# Side-chain substitutions in an antibody Fv against a bacterial DUF5615 domain-containing protein

The target, a bacterial DUF5615 domain-containing protein (residues carry no prefix): MKKILLDENLPKQLKRYFSAKFEVTSVPDLGWQSKKNGELLTALDEAGIDYLLTADKNLRYQQNLEKFNVKIIVLLTFDNRLKNLIAKINEIENKIKEANKSDKIIEIDLRRK

The starting Fv (heavy chain H: and light chain L:, each numbered sequentially): VH: EVQLVQSGAEVKKPGASVKVSCKASGYSFDDDEMYWVRQAPGQGLEWIGEIFAAVSFTNFNEKFKSRATLTVDTSTSTAYLELSSLRSEDTAVYYCARIQSTDYWGQGTLVTVSS VL: DIQMTQSPSSLSASVGDRVTITCKASQNVYKDLAWFQQKPGKAPKGLIRSISTLDSGVPSRFSGSGSGTDFTLTISSLQPEDFATYYCQQSNSNPVTFGQGTKVEIK

The predicted pose of the binder on its target:
């Protein structure tokens, strides 16, 4: 079962809308809100998290991502309100499943209708 | 003031279906999940499923998935639970509830299934 | 399914008593733990969400604590209106599940 962590810029309620194929939690649930990007990546690997889901476009420029096993899923969206993300949940899951295993960064463009 | 008002009690025979309504007022129906929960006499609470009205997204307890349908009519701010192939163990009070920052519950709808 | 087990199943207490109710989850539910109060013939009422956050209008004598799998609801000084059944609920994983309930009765 693959593990997803929702970054704090996403509504944590989104975790219950993912299929049972994923174990999903959030940065606020773990109390990790104060962790900076490098510290967060280390914590993700130590916790065995497979994917970090975020709306923070700047994470894709983080250096030394190859050191970490976690993959970064960047959602490109006009807004990240819960209802808009739920409407796209199947697309998000499908793009995660289709991603190349060697990719460390996966961008999902939700701005299309 | 947020209110959830449910339809009245129902008496059904085994094998029939029931449709319980839940009319919401006093908040944006589109911005929240609606839970459906039941409570058999003298028993605890059991989650049936949920619907997010804005996108008609549903999520079910697997126990009910083949027999339950959750729908909304946003023009009347009304959510519906339909449960088919009723059995005597489906006798319960059925509640609708919203789960956001302040939870609200309907008054409950007693459904009695008996021969 | 995540099982939620409450202890005790019932208790008797007097007005002014401190009451504690425990809830154990069969798996880690992180912070997705809520407490509800239910009086006979009434719908449940939310008391606490996210382990320790009081719902609007809930008296400060109610508090929640715990982490992971072990959680506690505390009523610091029981009032006449607090005689009810209390339920914990997890919403971390589907299906959403409730504890079996704890009935608080007048001694």
């Amino acid at each position: 079962m693959k593990k997803i962590l929702l970054d704090e810029n996403l509504p944590k309620q989104l975790k219950r809308y993912f299929s049972a194929k994923f174990e999903v939690t959030s940065v606020p649930d773990l109390g990790w809100q104060s962790k900076k990007n490098g510290e967060l990546l280390t914590a993700l690997d130590e916790a065995g998290i497979d994917y970090l889901l975020t709306a923070d476009k700047n994470l894709r420029y983080q250096q030394n991502l190859e050191k970490f096993n976690v993959k970064i899923i960047v959602l490109l969206t006009f807004d990240n309100r819960l209802k808009n993300l739920i409407a796209k949940i199947n697309e998000i899951e499908n793009k995660i499943k289709e991603a190349n295993k060697s990719d460390k960064i996966i961008e999902i463009d939700l701005r299309r209708k | 003031e947020v209110q959830l008002v449910q339809s009245g009690a129902e008496v059904k025979k085994p094998g029939a279906s029931v449709k319980v309504s839940c009319k919401a007022s006093g908040y944006s129906f589109d911005d929240d999940e609606m839970y459906w929960v039941r409570q058999a006499p003298g028993q605890g609470l059991e989650w049936i499923g949920e619907i997010f009205a804005a996108v008609s997204f549903t999520n079910f307890n697997e126990k009910f998935k083949s027999r339950a349908t959750l729908t909304v009519d946003t023009s009347t701010s009304t959510a519906y639970l339909e449960l088919s192939s009723l059995r005597s163990e489906d006798t319960a009070v059925y509640y609708c509830a919203r789960i956001q920052s302040t939870d609200y519950w309907g008054q409950g709808t007693l459904v009695t299934v008996s021969s | 399914d995540i099982q939620m087990t409450q202890s005790p199943s019932s208790l008797s207490a007097s007005v002014g008593d401190r009451v504690t109710i425990t809830c154990k989850a069969s798996q880690n539910v992180y912070k997705d733990l809520a407490w509800f109060q239910q009086k006979p013939g009434k719908a449940p009422k939310g008391l606490i969400r996210s382990i320790s956050t009081l719902d609007s209008g809930v008296p400060s004598r109610f508090s929640g604590s715990g982490s992971g799998t072990d959680f506690t609801l505390t009523i610091s000084s029981l009032q006449p209106e607090d005689f009810a059944t209390y339920y914990c609920q997890q919403s971390n994983s589907n299906p959403v599940t409730f504890g079996q309930g704890t009935k608080v009765e007048i001694k």

All structures and binding outcomes here are computed predictions, and none comes from an experiment.

## Step 1: H:Ala54Trp + L:Asn94Gln

Versus the starting sequence, the H:Ala54Trp + L:Asn94Gln variant is predicted to be a far weaker binder. In the parent, H:Ala54 in CDR-H2 rests against Lys83, and L:Asn94 in CDR-L3 hydrogen-bonds to both the backbone and the side chain of Arg16. The variant cannot be placed reliably on the target. Tryptophan may crowd Lys83, or glutamine may carry its amide too far for the original bonds. The parent sequence is retained.

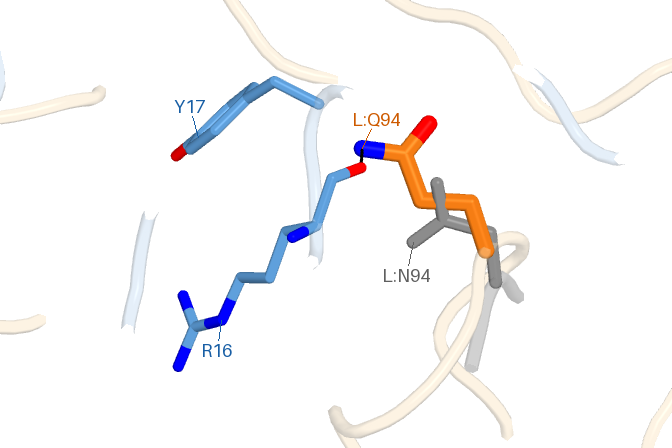
L:Asn94Gln beside target Arg16 and Tyr17, with the old side chain in gray, the new one in orange and target residues in blue. Throughout, dashed lines are the polar contacts of just the one model drawn; only those that persist from model to model count as bonds in the text.

## Step 2: L:Asp32Glu + L:Asn94Lys

L:Asp32Glu + L:Asn94Lys is a probable impairment. L:Asp32 in CDR-L1 forms salt bridges with Lys12 and Lys15 while lying near the like-charged Asp29. Glutamate keeps the charge but extends its reach, and lysine at L:94 would set a positive charge beside Arg16. Either could be unfavorable, but no dependable complex emerges to distinguish them. Neither is kept.

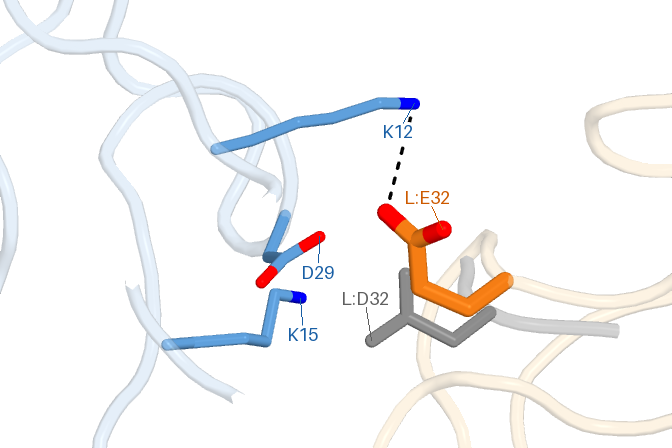
L:Asp32Glu with target Lys12, Lys15 and Asp29.

## Step 3: H:Asp32Glu

With H:Asp32Glu, predicted affinity increases relative to the parent sequence. This CDR-H1 position makes no persistent contact with the target as either aspartate or glutamate, so the contacts do not explain the gain. An indirect effect on the loop is possible. The variant becomes the parent sequence.

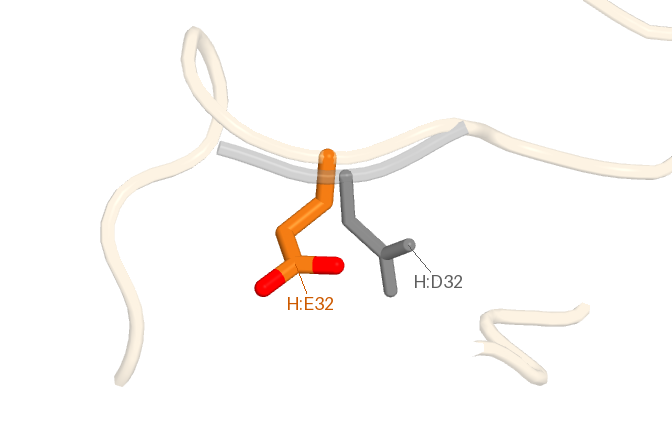
H:Asp32Glu, with no target residue near enough to be drawn.

## Step 4: H:Tyr35Trp + H:Val55Tyr

If the parent receives H:Tyr35Trp + H:Val55Tyr, it is expected to bind much less strongly. H:Tyr35 in CDR-H1 hydrogen-bonds to Arg16, and H:Val55 in CDR-H2 lies against the helical residues Ile86 and Ala87. Tryptophan lacks the tyrosine hydroxyl, while tyrosine demands much more room than valine. The variant has no well-defined binding mode, and a lost bond or crowding could be responsible. Both are discarded.

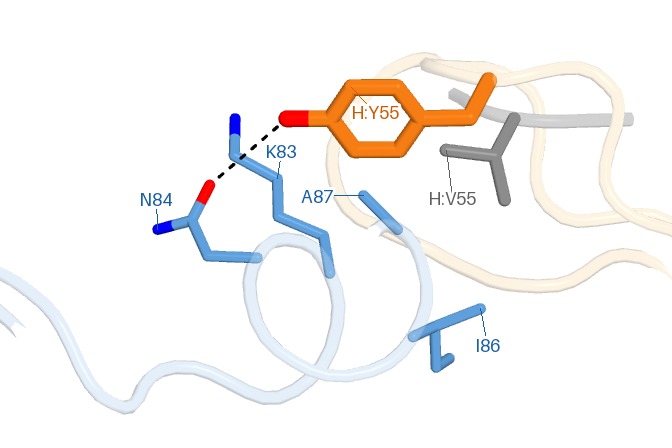
H:Val55Tyr with target Lys83, Asn84, Ile86 and Ala87.

## Step 5: H:Phe57Tyr + L:Asp32Glu

The binding outlook for H:Phe57Tyr + L:Asp32Glu is likely to be strongly negative. H:Phe57 in CDR-H2 makes hydrophobic contact with Tyr17 and Ile86, where an added hydroxyl might lack a partner. L:Asp32Glu again lengthens the side chain that pairs with Lys12 and Lys15. The position of this variant on the target is uncertain. Both variants containing L:Glu32 fare poorly, which casts suspicion on it, although it is never tested alone. The parent stands.

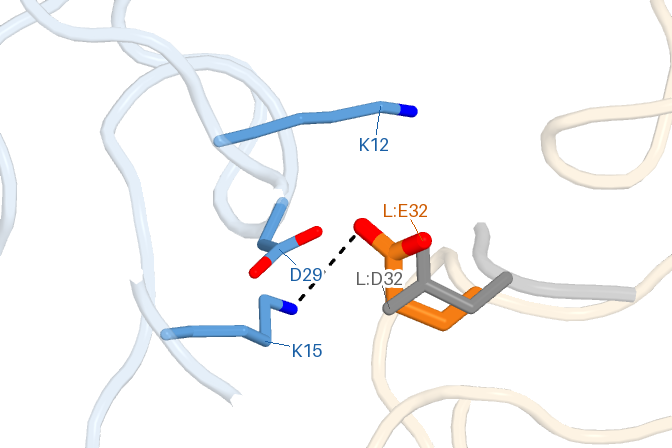
L:Asp32Glu near target Lys12, Lys15 and Asp29.

## Step 6: L:Asn94Asp

Relative to the parent sequence, L:Asn94Asp leaves the predicted association about the same. Aspartate, similar in size to asparagine, trades the hydrogen bonds to Arg16 for a salt bridge. Meanwhile H:Glu33 loses its own salt bridge to Arg16 and its contacts with Tyr17, and H:Glu50 begins to hydrogen-bond to and lie against Tyr17. The gains and losses appear to cancel, so a new salt bridge need not mean a better interface. L:Asn94 stays.

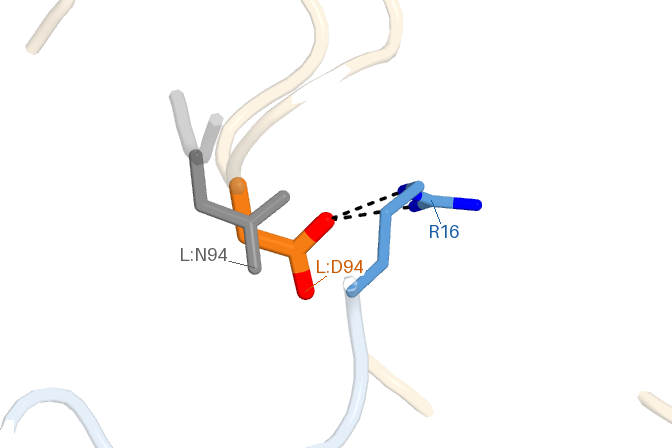
L:Asn94Asp beside target Arg16.

## Step 7: L:Tyr30Lys + L:Asp32Leu

Against the parent sequence, the L:Tyr30Lys + L:Asp32Leu variant is probably a much weaker binder. L:Tyr30 in CDR-L1 rests on Asp29 and Leu30. Lysine could in principle pair with Asp29, but gives up the aromatic surface. Leucine at L:32 removes the like-charge encounter with Asp29, along with the ability to form salt bridges to Lys12 and Lys15. No reliable complex results, suggesting that the sacrifices outweigh any benefit. The pair is dropped.

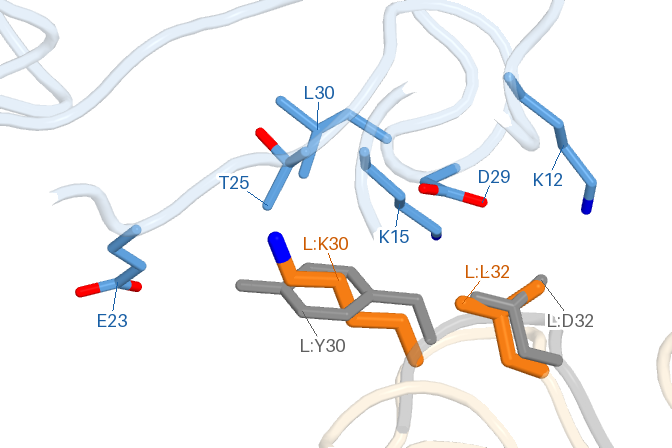
L:Tyr30Lys + L:Asp32Leu, overlaid on the parent's pose, with target Lys12, Lys15, Glu23, Thr25, Asp29 and Leu30.

## Step 8: H:Phe52Tyr + L:Ser91Asp

H:Phe52Tyr + L:Ser91Asp probably brings a large impairment. H:Phe52 in CDR-H2 sits among Tyr17, Leu82, Lys83 and Ile86, a largely nonpolar setting that may not accommodate a hydroxyl. L:Ser91 in CDR-L3 only grazes Arg16, and aspartate there would add an acid near an arginine already paired with H:Glu33 and H:Glu50. The variant finds no convincing placement, and the two effects cannot be separated. The parent is unchanged.

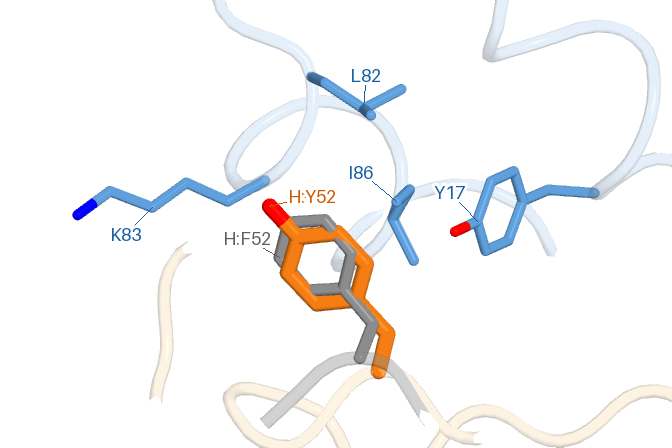
H:Phe52Tyr among target Tyr17, Leu82, Lys83 and Ile86.

## Step 9: H:Glu33Gln + H:Ala54Ser

With H:Glu33Gln + H:Ala54Ser, computed affinity rises above that of the parent sequence. H:Glu33 in CDR-H1 forms a salt bridge with Arg16 and both hydrogen-bonds to and lies against Tyr17, whereas glutamine only brushes Tyr17. Serine at H:54 likewise touches Lys83 more lightly than alanine does.

The new contacts arise elsewhere. H:Glu50 gains a hydrogen bond to Tyr17, and both it and H:Asn59 settle against that ring, while H:Val55 loses Ile86. Removing one acid may let H:Glu50 sit more favorably, although a similar shift in step 6 brings no net gain, and serine may also contribute. Both substitutions are carried forward.

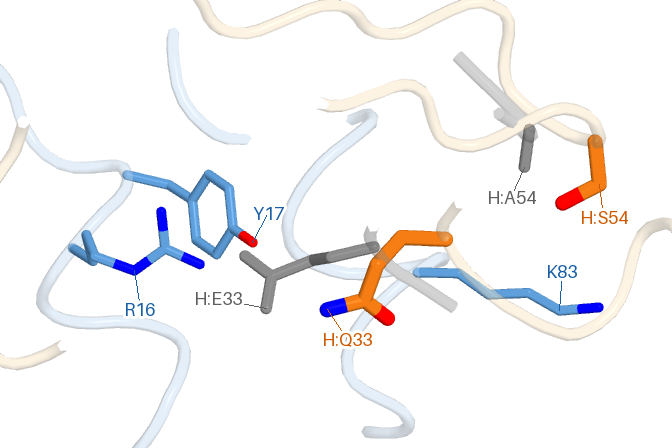
H:Glu33Gln + H:Ala54Ser with target Arg16, Tyr17 and Lys83.

## Step 10: H:Gln33Tyr + H:Tyr35Glu

If the new parent receives H:Gln33Tyr + H:Tyr35Glu, it is predicted to bind far less strongly. A bulky ring replaces the glutamine that skims Tyr17, and a shorter, charged side chain replaces the tyrosine that hydrogen-bonds to Arg16. The binding mode becomes uncertain. As in step 4, losing H:Tyr35 accompanies a large decline, though crowding at H:33 could also account for it. Neither substitution is adopted.

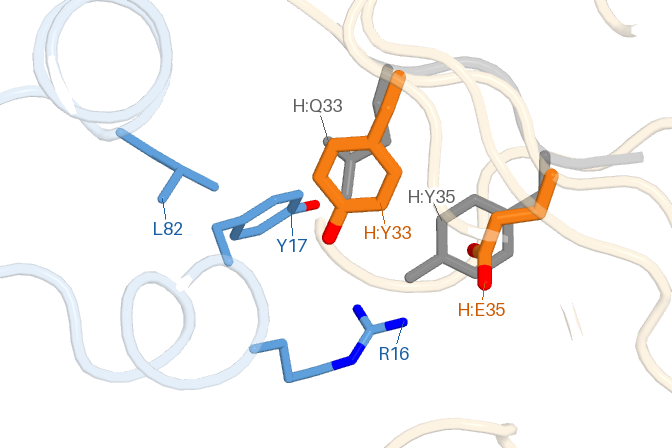
H:Gln33Tyr + H:Tyr35Glu with target Arg16, Tyr17 and Leu82.

## Step 11: H:Ser28Asp + L:Val96Leu

The outlook for H:Ser28Asp + L:Val96Leu is likely neutral for binding. Position H:28 in CDR-H1 has no lasting target contact before or after. In CDR-L3, leucine at L:96 rests against Arg16 as valine does, while a backbone hydrogen bond between L:Ser91 and Arg16 disappears. The site seems to tolerate a larger aliphatic side chain, but the pair offers no advantage and the parent is retained.

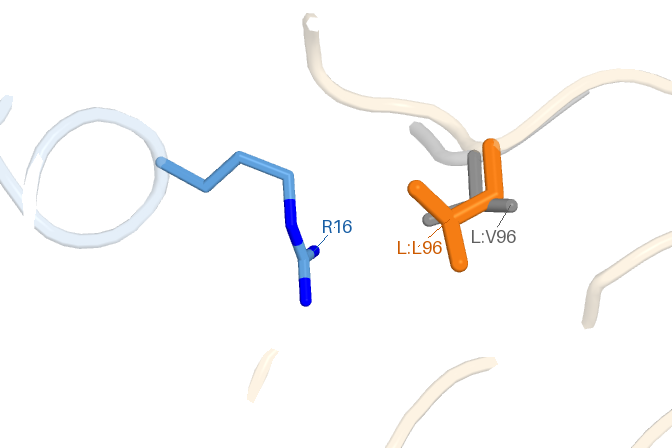
L:Val96Leu beside target Arg16.

## Step 12: H:Phe52Pro + H:Phe57Glu

Relative to the parent sequence, H:Phe52Pro + H:Phe57Glu greatly weakens the modelled association. Both phenylalanines contact Tyr17 and Ile86, and H:Phe52 also reaches Leu82 and Lys83. Their replacements keep only Ile86. H:Asp31 gains a salt bridge with Arg81, and H:Asn59 a hydrogen bond to the Arg16 backbone, but these apparently cannot make up for the lost aromatic packing. Proline may also distort the loop. Both phenylalanines stay.

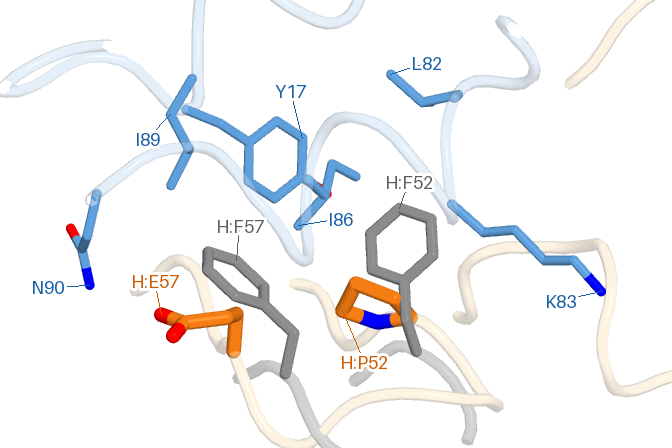
H:Phe52Pro + H:Phe57Glu with target Tyr17, Leu82, Lys83, Ile86, Ile89 and Asn90.

## Step 13: H:Asp31Asn + H:Phe52Asp

Versus the parent sequence, H:Asp31Asn + H:Phe52Asp is probably a far weaker binder. H:Asp31 in CDR-H1 forms a salt bridge with Lys83, which neutral asparagine scarcely touches. Aspartate at H:52 also makes only marginal contact with Lys83 and gives up Tyr17, Leu82 and Ile86, while H:Asn59 loses its packing against Tyr17. Moving the acid to H:52 thus fails to recreate the salt bridge and strips away nonpolar contact, and both losses plausibly matter. The variant is set aside.

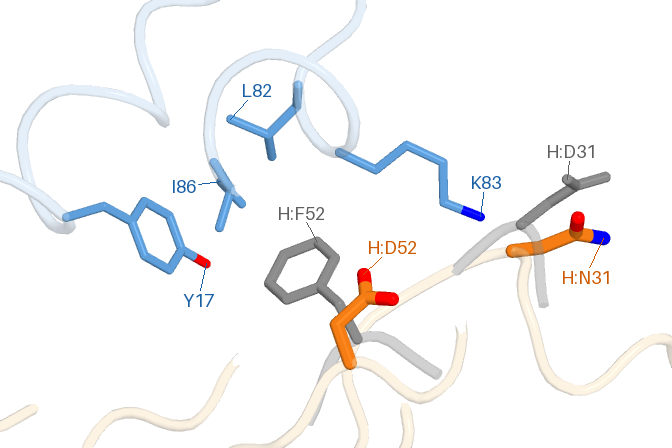
H:Asp31Asn + H:Phe52Asp with target Tyr17, Leu82, Lys83 and Ile86.

## Step 14: L:Ile51Ala + L:Val96Ile

L:Ile51Ala + L:Val96Ile is a probable improvement. Position L:51 in CDR-L2 makes no sustained target contact as either residue, and isoleucine at L:96 preserves the packing against Arg16. H:Gln33 gains a hydrogen bond to Tyr17, while the H:Asn59 contact with Tyr17 and the L:Ser91 backbone bond to Arg16 are lost.

Isoleucine keeps valine's β-branching and adds a carbon, so it may fit better than the leucine of step 11. However, the contacts do not settle the cause, and an indirect effect of L:Ala51 is equally possible. Both enter the parent sequence.

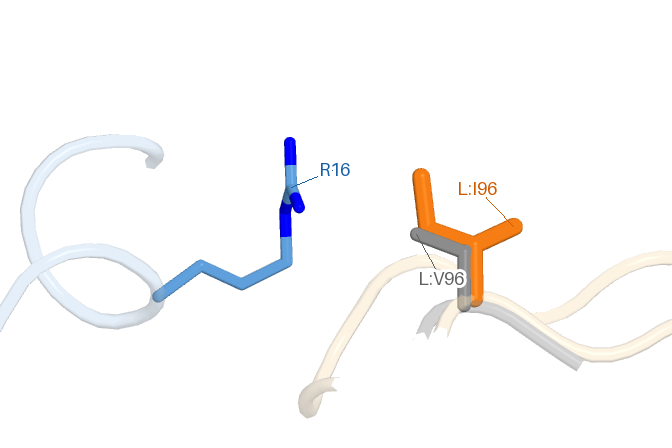
L:Val96Ile beside target Arg16.

## Step 15: L:Asn94Glu + L:Ile96Ser

With L:Asn94Glu + L:Ile96Ser, predicted affinity falls far below that of the parent sequence. Both original residues lie against Arg16, and L:Asn94 also hydrogen-bonds to its backbone and side chain. The variant has no trustworthy placement. Because aspartate is tolerated at L:94, negative charge alone is an unlikely cause. The extra length of glutamate, or the loss of nonpolar surface at L:96, is more plausible. The parent is kept.

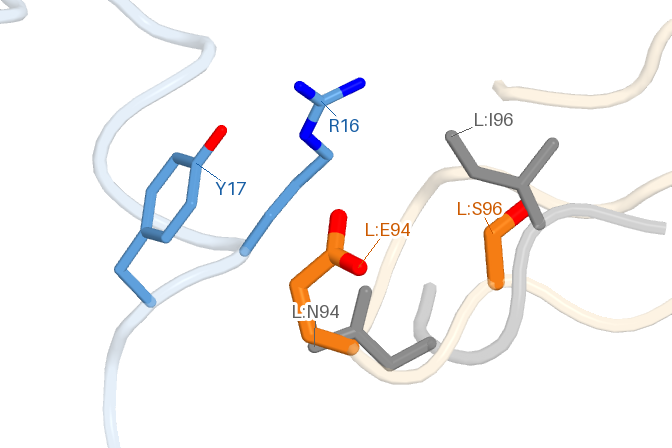
L:Asn94Glu + L:Ile96Ser with target Arg16 and Tyr17.

## The resulting design

The best design overall comes from step 14 and carries H:Asp32Glu + H:Glu33Gln + H:Ala54Ser + L:Ile51Ala + L:Val96Ile. It is predicted to bind far better than the starting Fv, with moderate confidence in the modelled interface.

Its sequence is: VH: EVQLVQSGAEVKKPGASVKVSCKASGYSFDDEQMYWVRQAPGQGLEWIGEIFASVSFTNFNEKFKSRATLTVDTSTSTAYLELSSLRSEDTAVYYCARIQSTDYWGQGTLVTVSS VL: DIQMTQSPSSLSASVGDRVTITCKASQNVYKDLAWFQQKPGKAPKGLIRSASTLDSGVPSRFSGSGSGTDFTLTISSLQPEDFATYYCQQSNSNPITFGQGTKVEIK

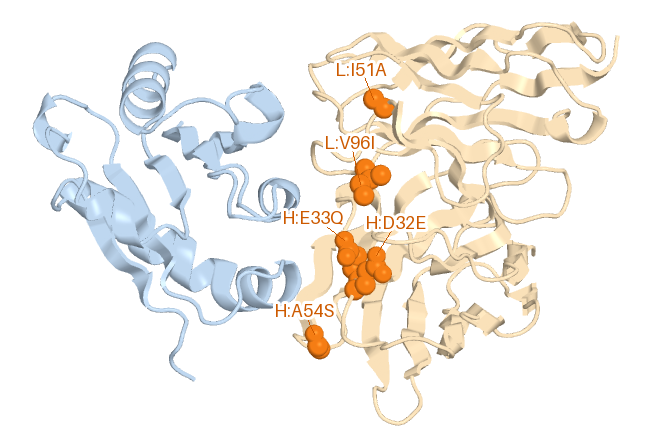
The whole final complex, with the target in pale blue, the binder in pale orange and side chains that differ from the start as orange spheres.

## What the predictions favor for this target

The interface centers on the helical residues Arg16 and Tyr17. Around Arg16, the predictions favor an acid at H:50, a short polar residue at L:94 (asparagine, with aspartate about equal) and an aliphatic residue at L:96, isoleucine in the best design. Tyr17 takes hydrogen bonds from H:Glu50 and H:Gln33, so H:33 need not be charged. Retaining H:Tyr35 also appears prudent, although its bond to Arg16 is not among the final contacts.

On one flank, the surface formed by Tyr17, Lys83, Ile86 and Ala87 favors phenylalanines at H:52 and H:57, compact residues at H:54 and H:55, and H:Asp31 paired with Lys83. On the other, L:Asp32 pairs with Lys12 and Lys15, L:Asn92 hydrogen-bonds to Lys15, and L:Tyr30 covers Thr25 and Asp29. Glutamate at H:32 helps without steady contact.

The changes to avoid are replacing either phenylalanine, even with tyrosine, putting large rings at H:33, H:54 or H:55, lengthening L:94, lengthening or neutralizing L:Asp32, and making L:96 small and polar. Each of these is seen only alongside another substitution, so the individual warnings remain inferences.